Side-chain edits in a minibinder against a SnoaL-like domain-containing protein

The starting design was a 92-residue minibinder that sat edge to edge with a strand of its target, a SnoaL-like domain-containing protein. Every structure and binding outcome here came from a computed prediction of the interface, not from measurement.

Target sequence: MTMTMPGPIAKYFAADRTGGEAFADCFAETAIVRDEGQVHEGRAAILRWKSGASAKYSYTSEPFAIEQDGEKTIVLSHLTGNFPGSPIDLRYAFTLEGDRIARLEIGS

Starting design: SIEVEADDPRARVEVEDRGDVVLIRIEYDGKVLEFELERRRNRFRLVGFRSRGARRFSARLPSEGNVIDVHIKFRDGDRTERVNVRIRLPPR

Predicted starting complex, target first:
Amino acid sequence: MTMTMPGPIAKYFAADRTGGEAFADCFAETAIVRDEGQVHEGRAAILRWKSGASAKYSYTSEPFAIEQDGEKTIVLSHLTGNFPGSPIDLRYAFTLEGDRIARLEIGS
Amino acid sequence: SIEVEADDPRARVEVEDRGDVVLIRIEYDGKVLEFELERRRNRFRLVGFRSRGARRFSARLPSEGNVIDVHIKFRDGDRTERVNVRIRLPPR
Repeated sequence: MTMTMPGPIAKYFAADRTGGEAFADCFAETAIVRDEGQVHEGRAAILRWKSGASAKYSYTSEPFAIEQDGEKTIVLSHLTGNFPGSPIDLRYAFTLEGDRIARLEIGS
Repeated sequence: SIEVEADDPRARVEVEDRGDVVLIRIEYDGKVLEFELERRRNRFRLVGFRSRGARRFSARLPSEGNVIDVHIKFRDGDRTERVNVRIRLPPR
């Protein structure tokens, strides 16, 4: 049995290091990301948010847990890198619309 | 060979080791969870998942060396059922 599960969440973590349009493509056009108390609306803002983080820090992300509740998916990931407070576990709360991420909230 | 232990006899577990990727399928009480893990040096990175029949669940997949644990909670109203699986892969 071949299991290909290229969901938008899998795309998010696969594209995390490369950024660019591949990263933006996992989001709906009107998607919202909330991170560190700030809100980023739309693919362009989300890409700028990601580019800023990648420019400042080098890190790896290793997802290790999932919680599913209807349309909401929570992923826990272990991050190690040169950012203050490393290593840390982050909680990614995704809300999906079809094959795209509509909302992402990141916290600890 | 791949060794699999589950703490609930109703759990059916299939594991396919493709080298760089390990696929895990767990079927329990009409629910199916499928996980795709990427092999790293000393751990596995969760890179995909799929669920069928389970609207509310949580799964943790800690790993070290060639051992992957899968800890699942299925929730249905106020009821919670736990399934724990340990997978030991042969060394590479």

The binder's Phe57 and Ala59, in strand 6, and the following loop residue Leu61 made backbone hydrogen bonds with target Gln68, Ile66 and Phe64, respectively. Binder Leu46 and Phe49, in strand 5, joined Phe57 around target Ile66, and binder Arg56 formed a salt bridge with target Asp69. Each variant was built from and compared with the reference, meaning the best design up to that point.

1. The first variant changed binder phenylalanine 57 to isoleucine and leucine 61 to isoleucine. Phe57 had rested against target Ile66 and Gln68, while Leu61 had bonded to target Phe64 through its backbone. The ranking hardly moved, and the starting design remained the reference. Both positions kept their backbone bonds, and Ile57 still reached Gln68, though not Ile66. Similar hydrophobic residues were apparently tolerated.

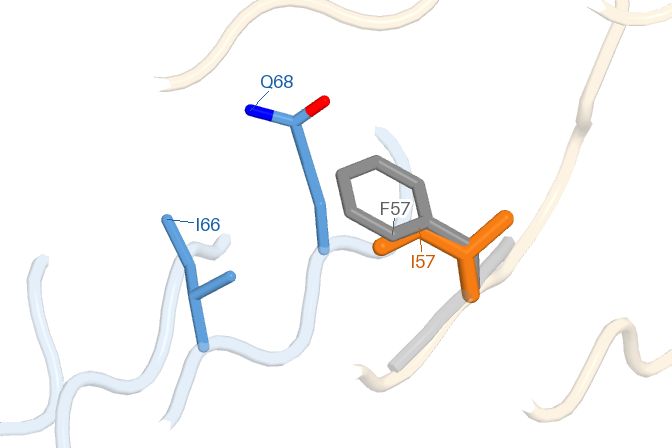
Phenylalanine 57 to isoleucine, with the old side chain gray, the new one orange, and target Ile66 and Gln68 blue. Each close-up shows one of several predicted models, with close polar atoms joined by dashes; the text follows the consensus of the predictions, so the two can differ.

2. Binder glutamate 34 to proline was paired with phenylalanine 57 to serine. Glu34, in strand 4, had touched target Met3, and Phe57 had covered target Ile66 and Gln68. This variant ranked far lower and could not be placed reliably on the target. Proline may have disrupted the strand, and serine may have offered too little nonpolar surface, but their effects were not separated.

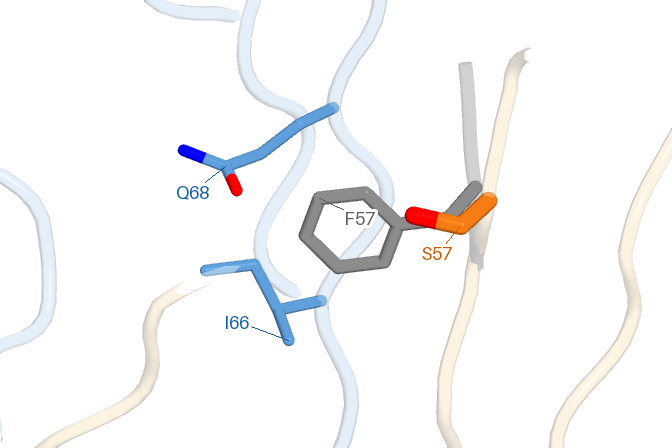
Phenylalanine 57 to serine, beside target Ile66 and Gln68.

3. Changing binder glutamate 34 to aspartate shortened the side chain lying against target Met3. The variant ranked about level with the reference and was not kept. Asp34 only grazed Met3, while binder Arg25 picked up target Met1, suggesting that the original contact was dispensable.

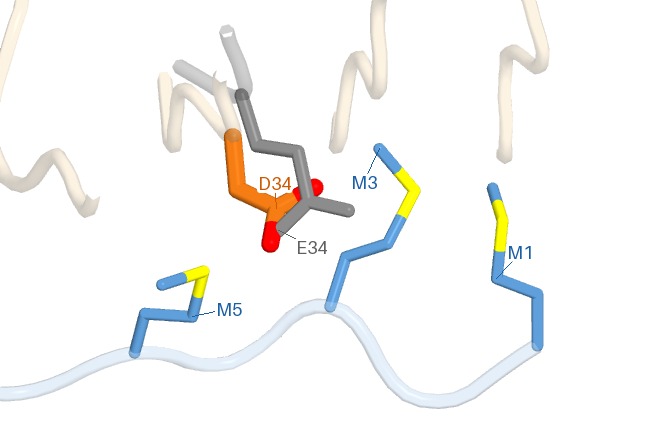
Glutamate 34 to aspartate, near target Met1, Met3 and Met5.

4. In binder strand 5, the edits were glycine 48 to alanine and phenylalanine 49 to aspartate. Gly48 had brushed target Met5 and Ala10, and Phe49 had contacted target Ile66 and Thr73. The modelled interface deteriorated. Ala48 made no lasting contact, Asp49 retained only Ile66, and binder Phe57 lost touch with Ile66. A carboxylate probably suited this nonpolar patch poorly, although the alanine may have contributed.

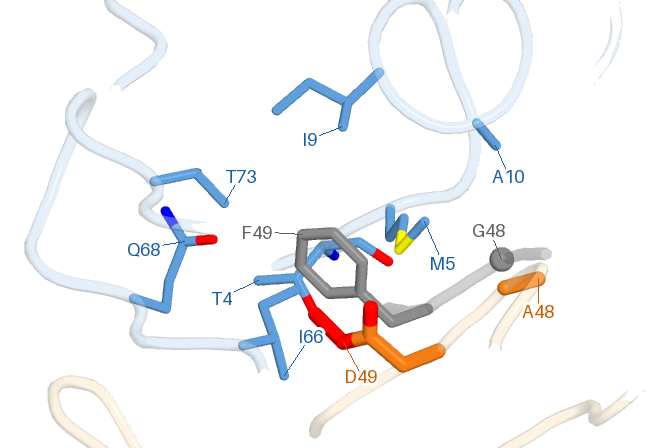
Phenylalanine 49 to aspartate and glycine 48 to alanine, with target Met5, Ala10, Ile66 and Thr73 among the surrounding residues.

5. Binder phenylalanine 57 to arginine, made alone, replaced the ring next to target Ile66 and Gln68 with a long, charged side chain. It ranked lower. No dependable arrangement of the complex emerged, so there were no new contacts to inspect. Given the earlier tolerance of isoleucine, the position seemed to need hydrophobic character more than a ring.

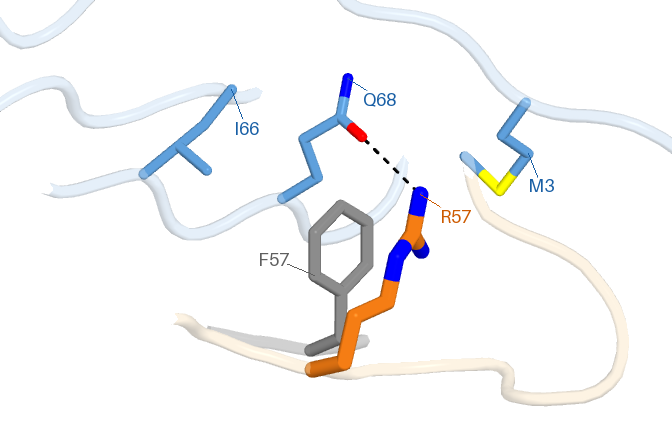
Phenylalanine 57 to arginine, with target Met3, Ile66 and Gln68.

6. Over in binder strand 8, arginine 79 to serine altered a residue with no persistent target contact. The variant ranked higher and became the reference. Ser79 did not engage the target either, and binder Arg45 lost its hydrogen bond to the backbone of target Phe13. The contacts did not explain the gain.

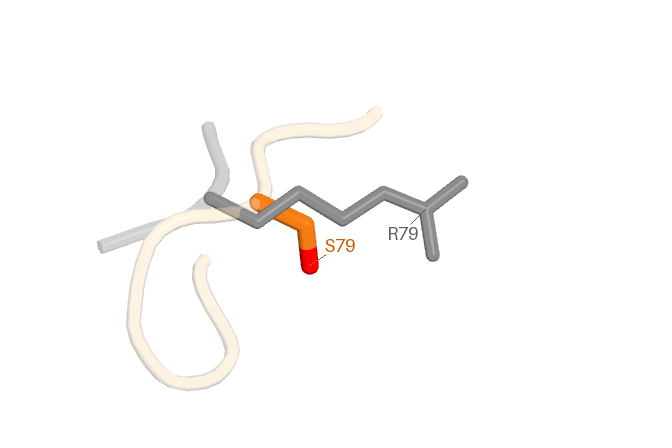
Arginine 79 to serine, with no target residue near enough to draw.

7. Binder glutamate 14 to isoleucine was combined with phenylalanine 57 to arginine. Glu14, in strand 2, had no regular partner on the target, whereas Phe57 had lain against Ile66 and Gln68. The ranking fell sharply, and the binder's placement became uncertain. Arg57 had already been unfavorable alone, making it the likelier cause, though Ile14 could have added to the loss.

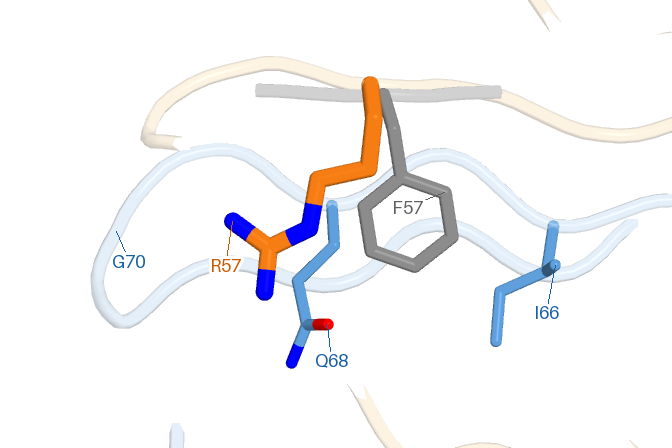
Phenylalanine 57 to arginine, near target Ile66, Gln68 and Gly70.

8. The same binder positions were edited again, glutamate 14 to arginine and phenylalanine 57 to glycine, the latter removing the side chain that met target Ile66 and Gln68. The modelled interface deteriorated greatly. Arg14 found no steady partner, and Gly57 held only the backbone bond to Gln68. That bond was probably insufficient without hydrophobic cover, and glycine also tends to destabilize strands, but neither edit was tested alone.

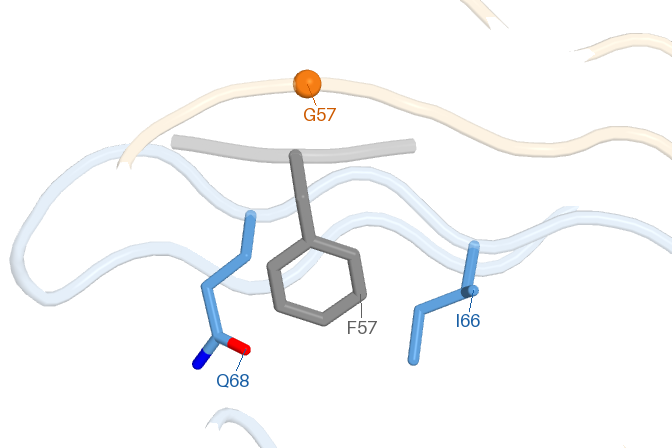
Phenylalanine 57 to glycine, next to target Ile66 and Gln68.

9. Next came binder leucine 46 to histidine and, in strand 6, arginine 60 to tryptophan. Leu46 had leaned on target Pro63 and Ile66, and Arg60 on target Ala65. The pair ranked much lower. His46 kept Ile66 but lost Pro63, while Trp60 contacted target Phe64 instead of Ala65. A polar ring may have fitted leucine's nonpolar site badly, or the tryptophan may have been too bulky.

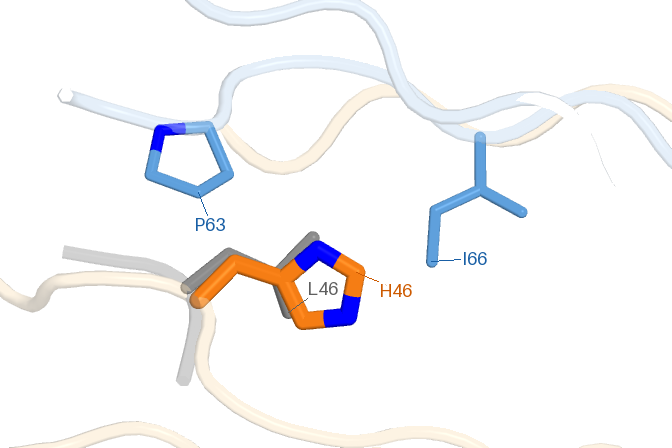
Leucine 46 to histidine, beside target Pro63 and Ile66.

10. This variant changed binder phenylalanine 49 to tryptophan and arginine 60 to leucine. Phe49 had touched target Ile66 and Thr73, and Arg60 target Ala65. The modelled interface improved, and both edits were carried forward. Trp49 kept the old contacts, added target Ile9 and Val75, and hydrogen bonded to target Gln68, while Leu60 met target Phe64. The larger indole plausibly filled the hydrophobic patch better, though this comparison could not divide the credit.

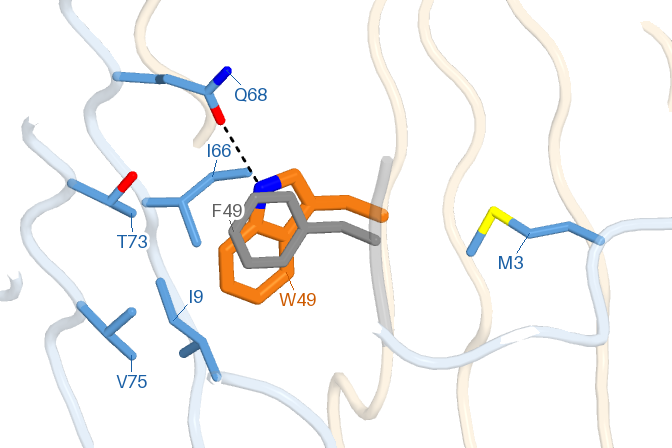
Phenylalanine 49 to tryptophan, among target Met3, Ile9, Ile66, Gln68, Thr73 and Val75.

11. Binder leucine 46 to tryptophan enlarged a residue that had both touched target Pro63 and shared a backbone hydrogen bond with it. The result ranked lower. Trp46 spread across target Pro63, Phe64, Ala65 and Ile66, but the backbone bond disappeared, as did binder Arg45's contact with Pro63. The extra bulk may have pushed the backbones apart despite covering more surface.

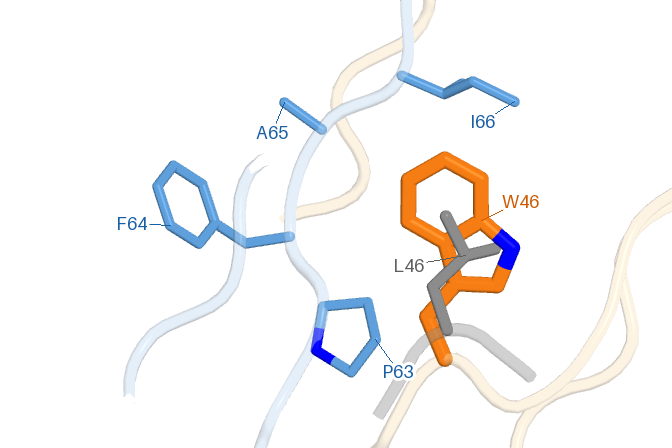
Leucine 46 to tryptophan, along target Pro63, Phe64, Ala65 and Ile66.

12. Binder arginine 50 to aspartate accompanied alanine 59 to arginine. Arg50, in strand 5, had contacted target Met3, and Ala59 had nestled against target Ile66 while bonding to its backbone. The variant ranked far lower, with no trustworthy placement on the target. Arginine might have crowded the paired strands where alanine had fitted, but the charge reversal at position 50 was another possible cause.

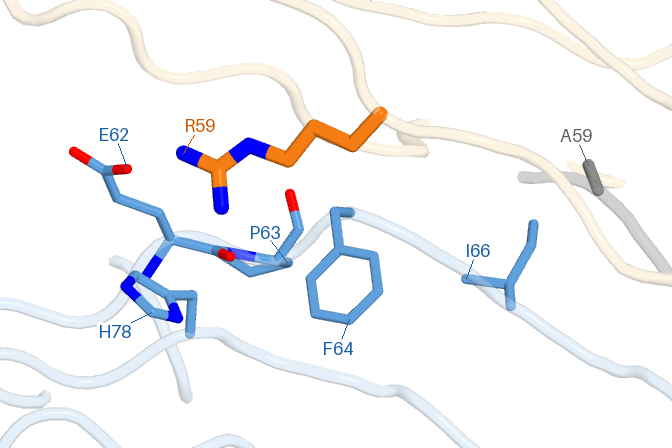
Alanine 59 to arginine, overlaid on the reference pose, with target Glu62, Pro63, Phe64, Ile66 and His78.

13. The binder edits here were arginine 18 to glutamine, in a loop, and serine 51 to tyrosine, in strand 5. Arg18 had hydrogen bonded to the backbone of target Met1, and Ser51 had only skimmed target Gln68. Ranking higher, this variant became the reference. Gln18 had no stable contact, but Tyr51 lay against target Thr4 and Gln68, with a backbone bond to the former and a hydrogen bond to the latter. These contacts pointed to the tyrosine without isolating its effect.

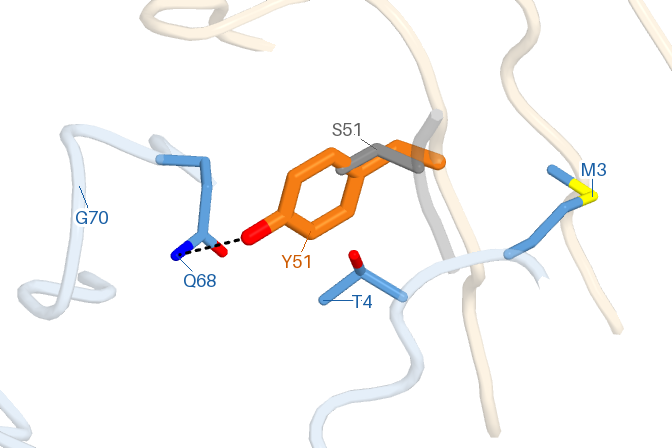
Serine 51 to tyrosine, with target Met3, Thr4, Gln68 and Gly70.

14. Binder tryptophan 49 to phenylalanine restored the original residue where the indole had been touching target Pro6, Ile9, Ile66 and Val75. The modelled interface deteriorated. Phe49 reached just target Ile66 and Thr73, and binder Tyr51 lost its hold on target Thr4. This single edit showed that tryptophan itself mattered, perhaps because it bridged the target's edge strand and N-terminal segment.

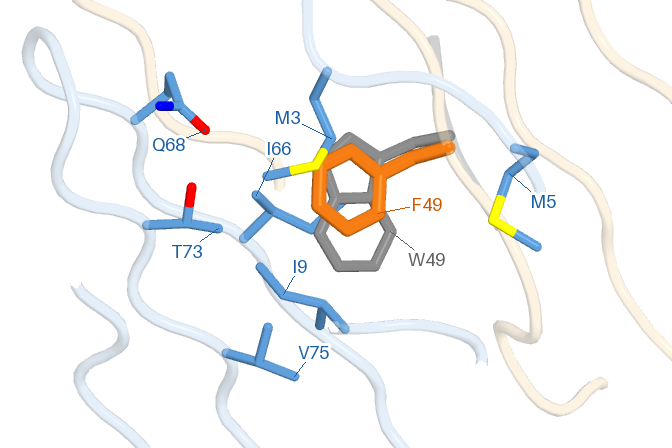
Tryptophan 49 to phenylalanine, with target residues including Ile9, Ile66, Thr73 and Val75.

15. Alanine 54 to proline changed the binder loop between strands 5 and 6, at a residue with no sustained target contact. The variant ranked higher and took over as the reference. Pro54 made no lasting contact either, but binder Arg43 gained target His78, Leu46 regained target Ile66, and Trp49 traded target Ile9 for Met3. Proline restricts the backbone, so it may have held the flanking strands in a more suitable arrangement.

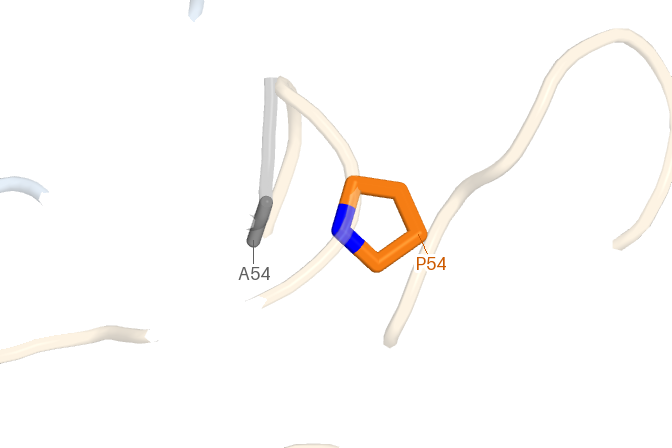
Alanine 54 to proline, with no target residue within drawing range.

16. At that same loop position, still without a partner on the target, the next edit was proline 54 to phenylalanine. The modelled interface deteriorated markedly. Phe54 did not engage the target, and the binder shifted, separating its Leu46 from target Ile66 and its Trp49 from target Met3. This fitted the idea that position 54 acted through loop shape.

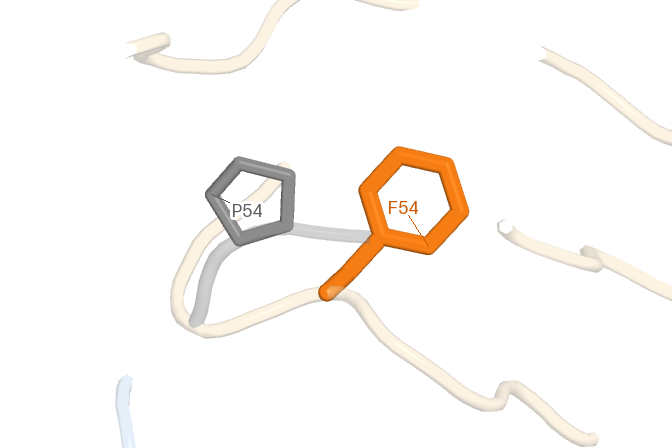
Proline 54 to phenylalanine, with no target residue close enough to show.

17. Binder tryptophan 49 to phenylalanine was combined with tyrosine 51 to alanine. Trp49 had by now spanned target Met3 through Pro6 as well as Ile66 and Gln68, and Tyr51 had rested on target Met3. The variant ranked far lower. Backbone bonds to target Met5 and Met3 survived, and Ala51 still touched Met3, but Phe49 missed Met3, Pro6 and Gln68. Strand pairing apparently could not make up for the smaller side chains.

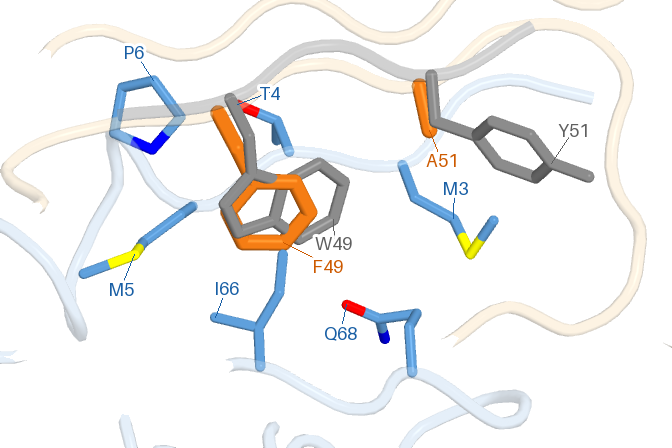
Tryptophan 49 to phenylalanine and tyrosine 51 to alanine, with target Met3 through Pro6, Ile66 and Gln68.

18. Binder tryptophan 49 to asparagine and phenylalanine 57 to lysine replaced rings that had both contacted target Met3, Ile66 and Gln68. The ranking dropped steeply, and the model settled on no convincing complex. Polar replacements probably dismantled the hydrophobic center of the interface, in line with earlier results at both positions.

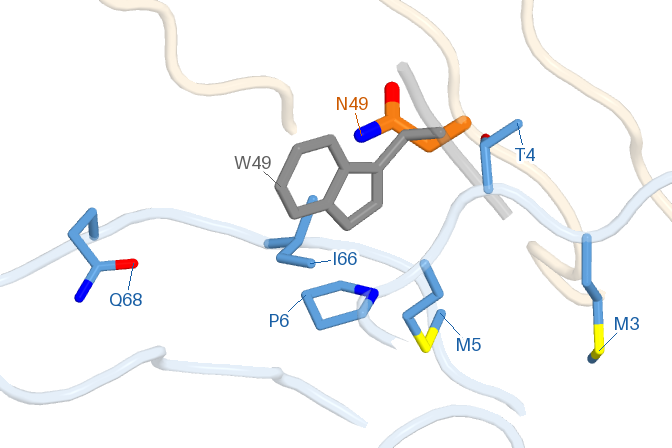
Tryptophan 49 to asparagine, near target Met3 through Pro6, Ile66 and Gln68.

19. Binder tyrosine 51 to asparagine came with leucine 60 to arginine. Tyr51 had touched target Met3 and bonded to its backbone, while Leu60 had covered target Phe64 and Ala65. This combination ranked much lower. The binder moved, leaving Asn51 in glancing contact with target Gln68 and Arg60 on Ala65 alone. Lost nonpolar contact at either site could have loosened the pose.

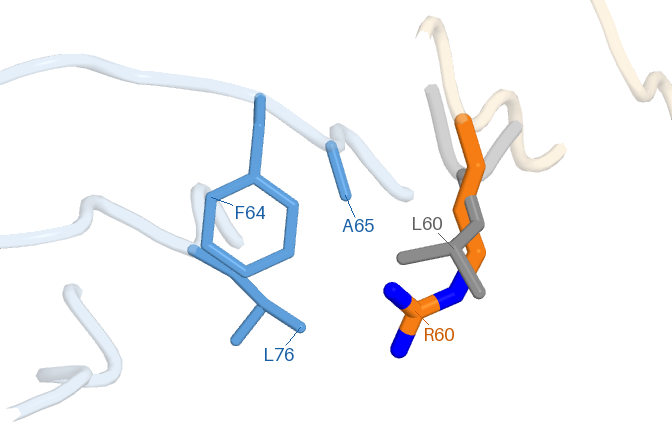
Leucine 60 to arginine, beside target Phe64, Ala65 and Leu76.

The best design overall was variant 15, which ranked far higher than the start and had a confidently predicted interface. It carried arginine 18 to glutamine, phenylalanine 49 to tryptophan, serine 51 to tyrosine, alanine 54 to proline, arginine 60 to leucine and arginine 79 to serine.

Final design: SIEVEADDPRARVEVEDQGDVVLIRIEYDGKVLEFELERRRNRFRLVGWRYRGPRRFSALLPSEGNVIDVHIKFRDGDSTERVNVRIRLPPR

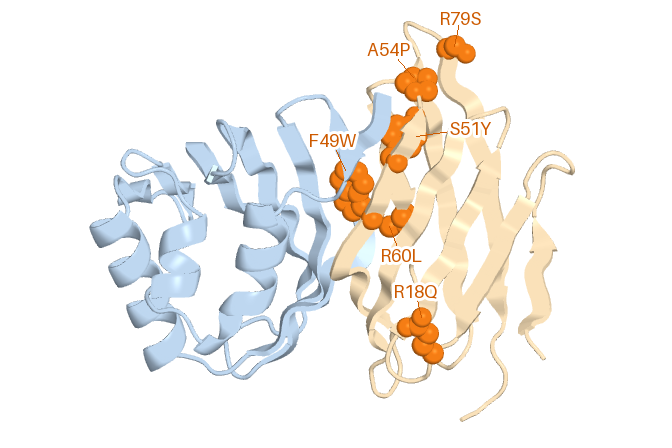
The final complex, with the target pale blue, the binder pale orange, and side chains that differ from the start as orange spheres.

For this target, the predictions favored backbone pairing along two stretches: binder residues 57 to 61 with target Phe64 to Gln68, and binder residues 49 to 53 with target Met1 to Met5. Between them, they favored hydrophobic side chains around target Ile66 and Met3. In the binder, that meant tryptophan at 49, phenylalanine at 57 (isoleucine was tolerated early on), and a medium-sized leucine at 46. Proline was preferred at loop position 54, while Tyr51 and Leu60 were supported only by paired edits. Salt bridges from binder Arg43 to target Glu62, Arg75 to Glu67, and Arg55 and Arg56 to Asp69 completed the modelled interface, though their importance went untested.

The predictions argued against charged or very small residues at binder position 57, polar ones at 49, tryptophan at 46 and phenylalanine at 54. Less certainly, because the edits came in pairs, they also disfavored histidine at 46, a smaller side chain at 51 and arginine in place of the compact Ala59.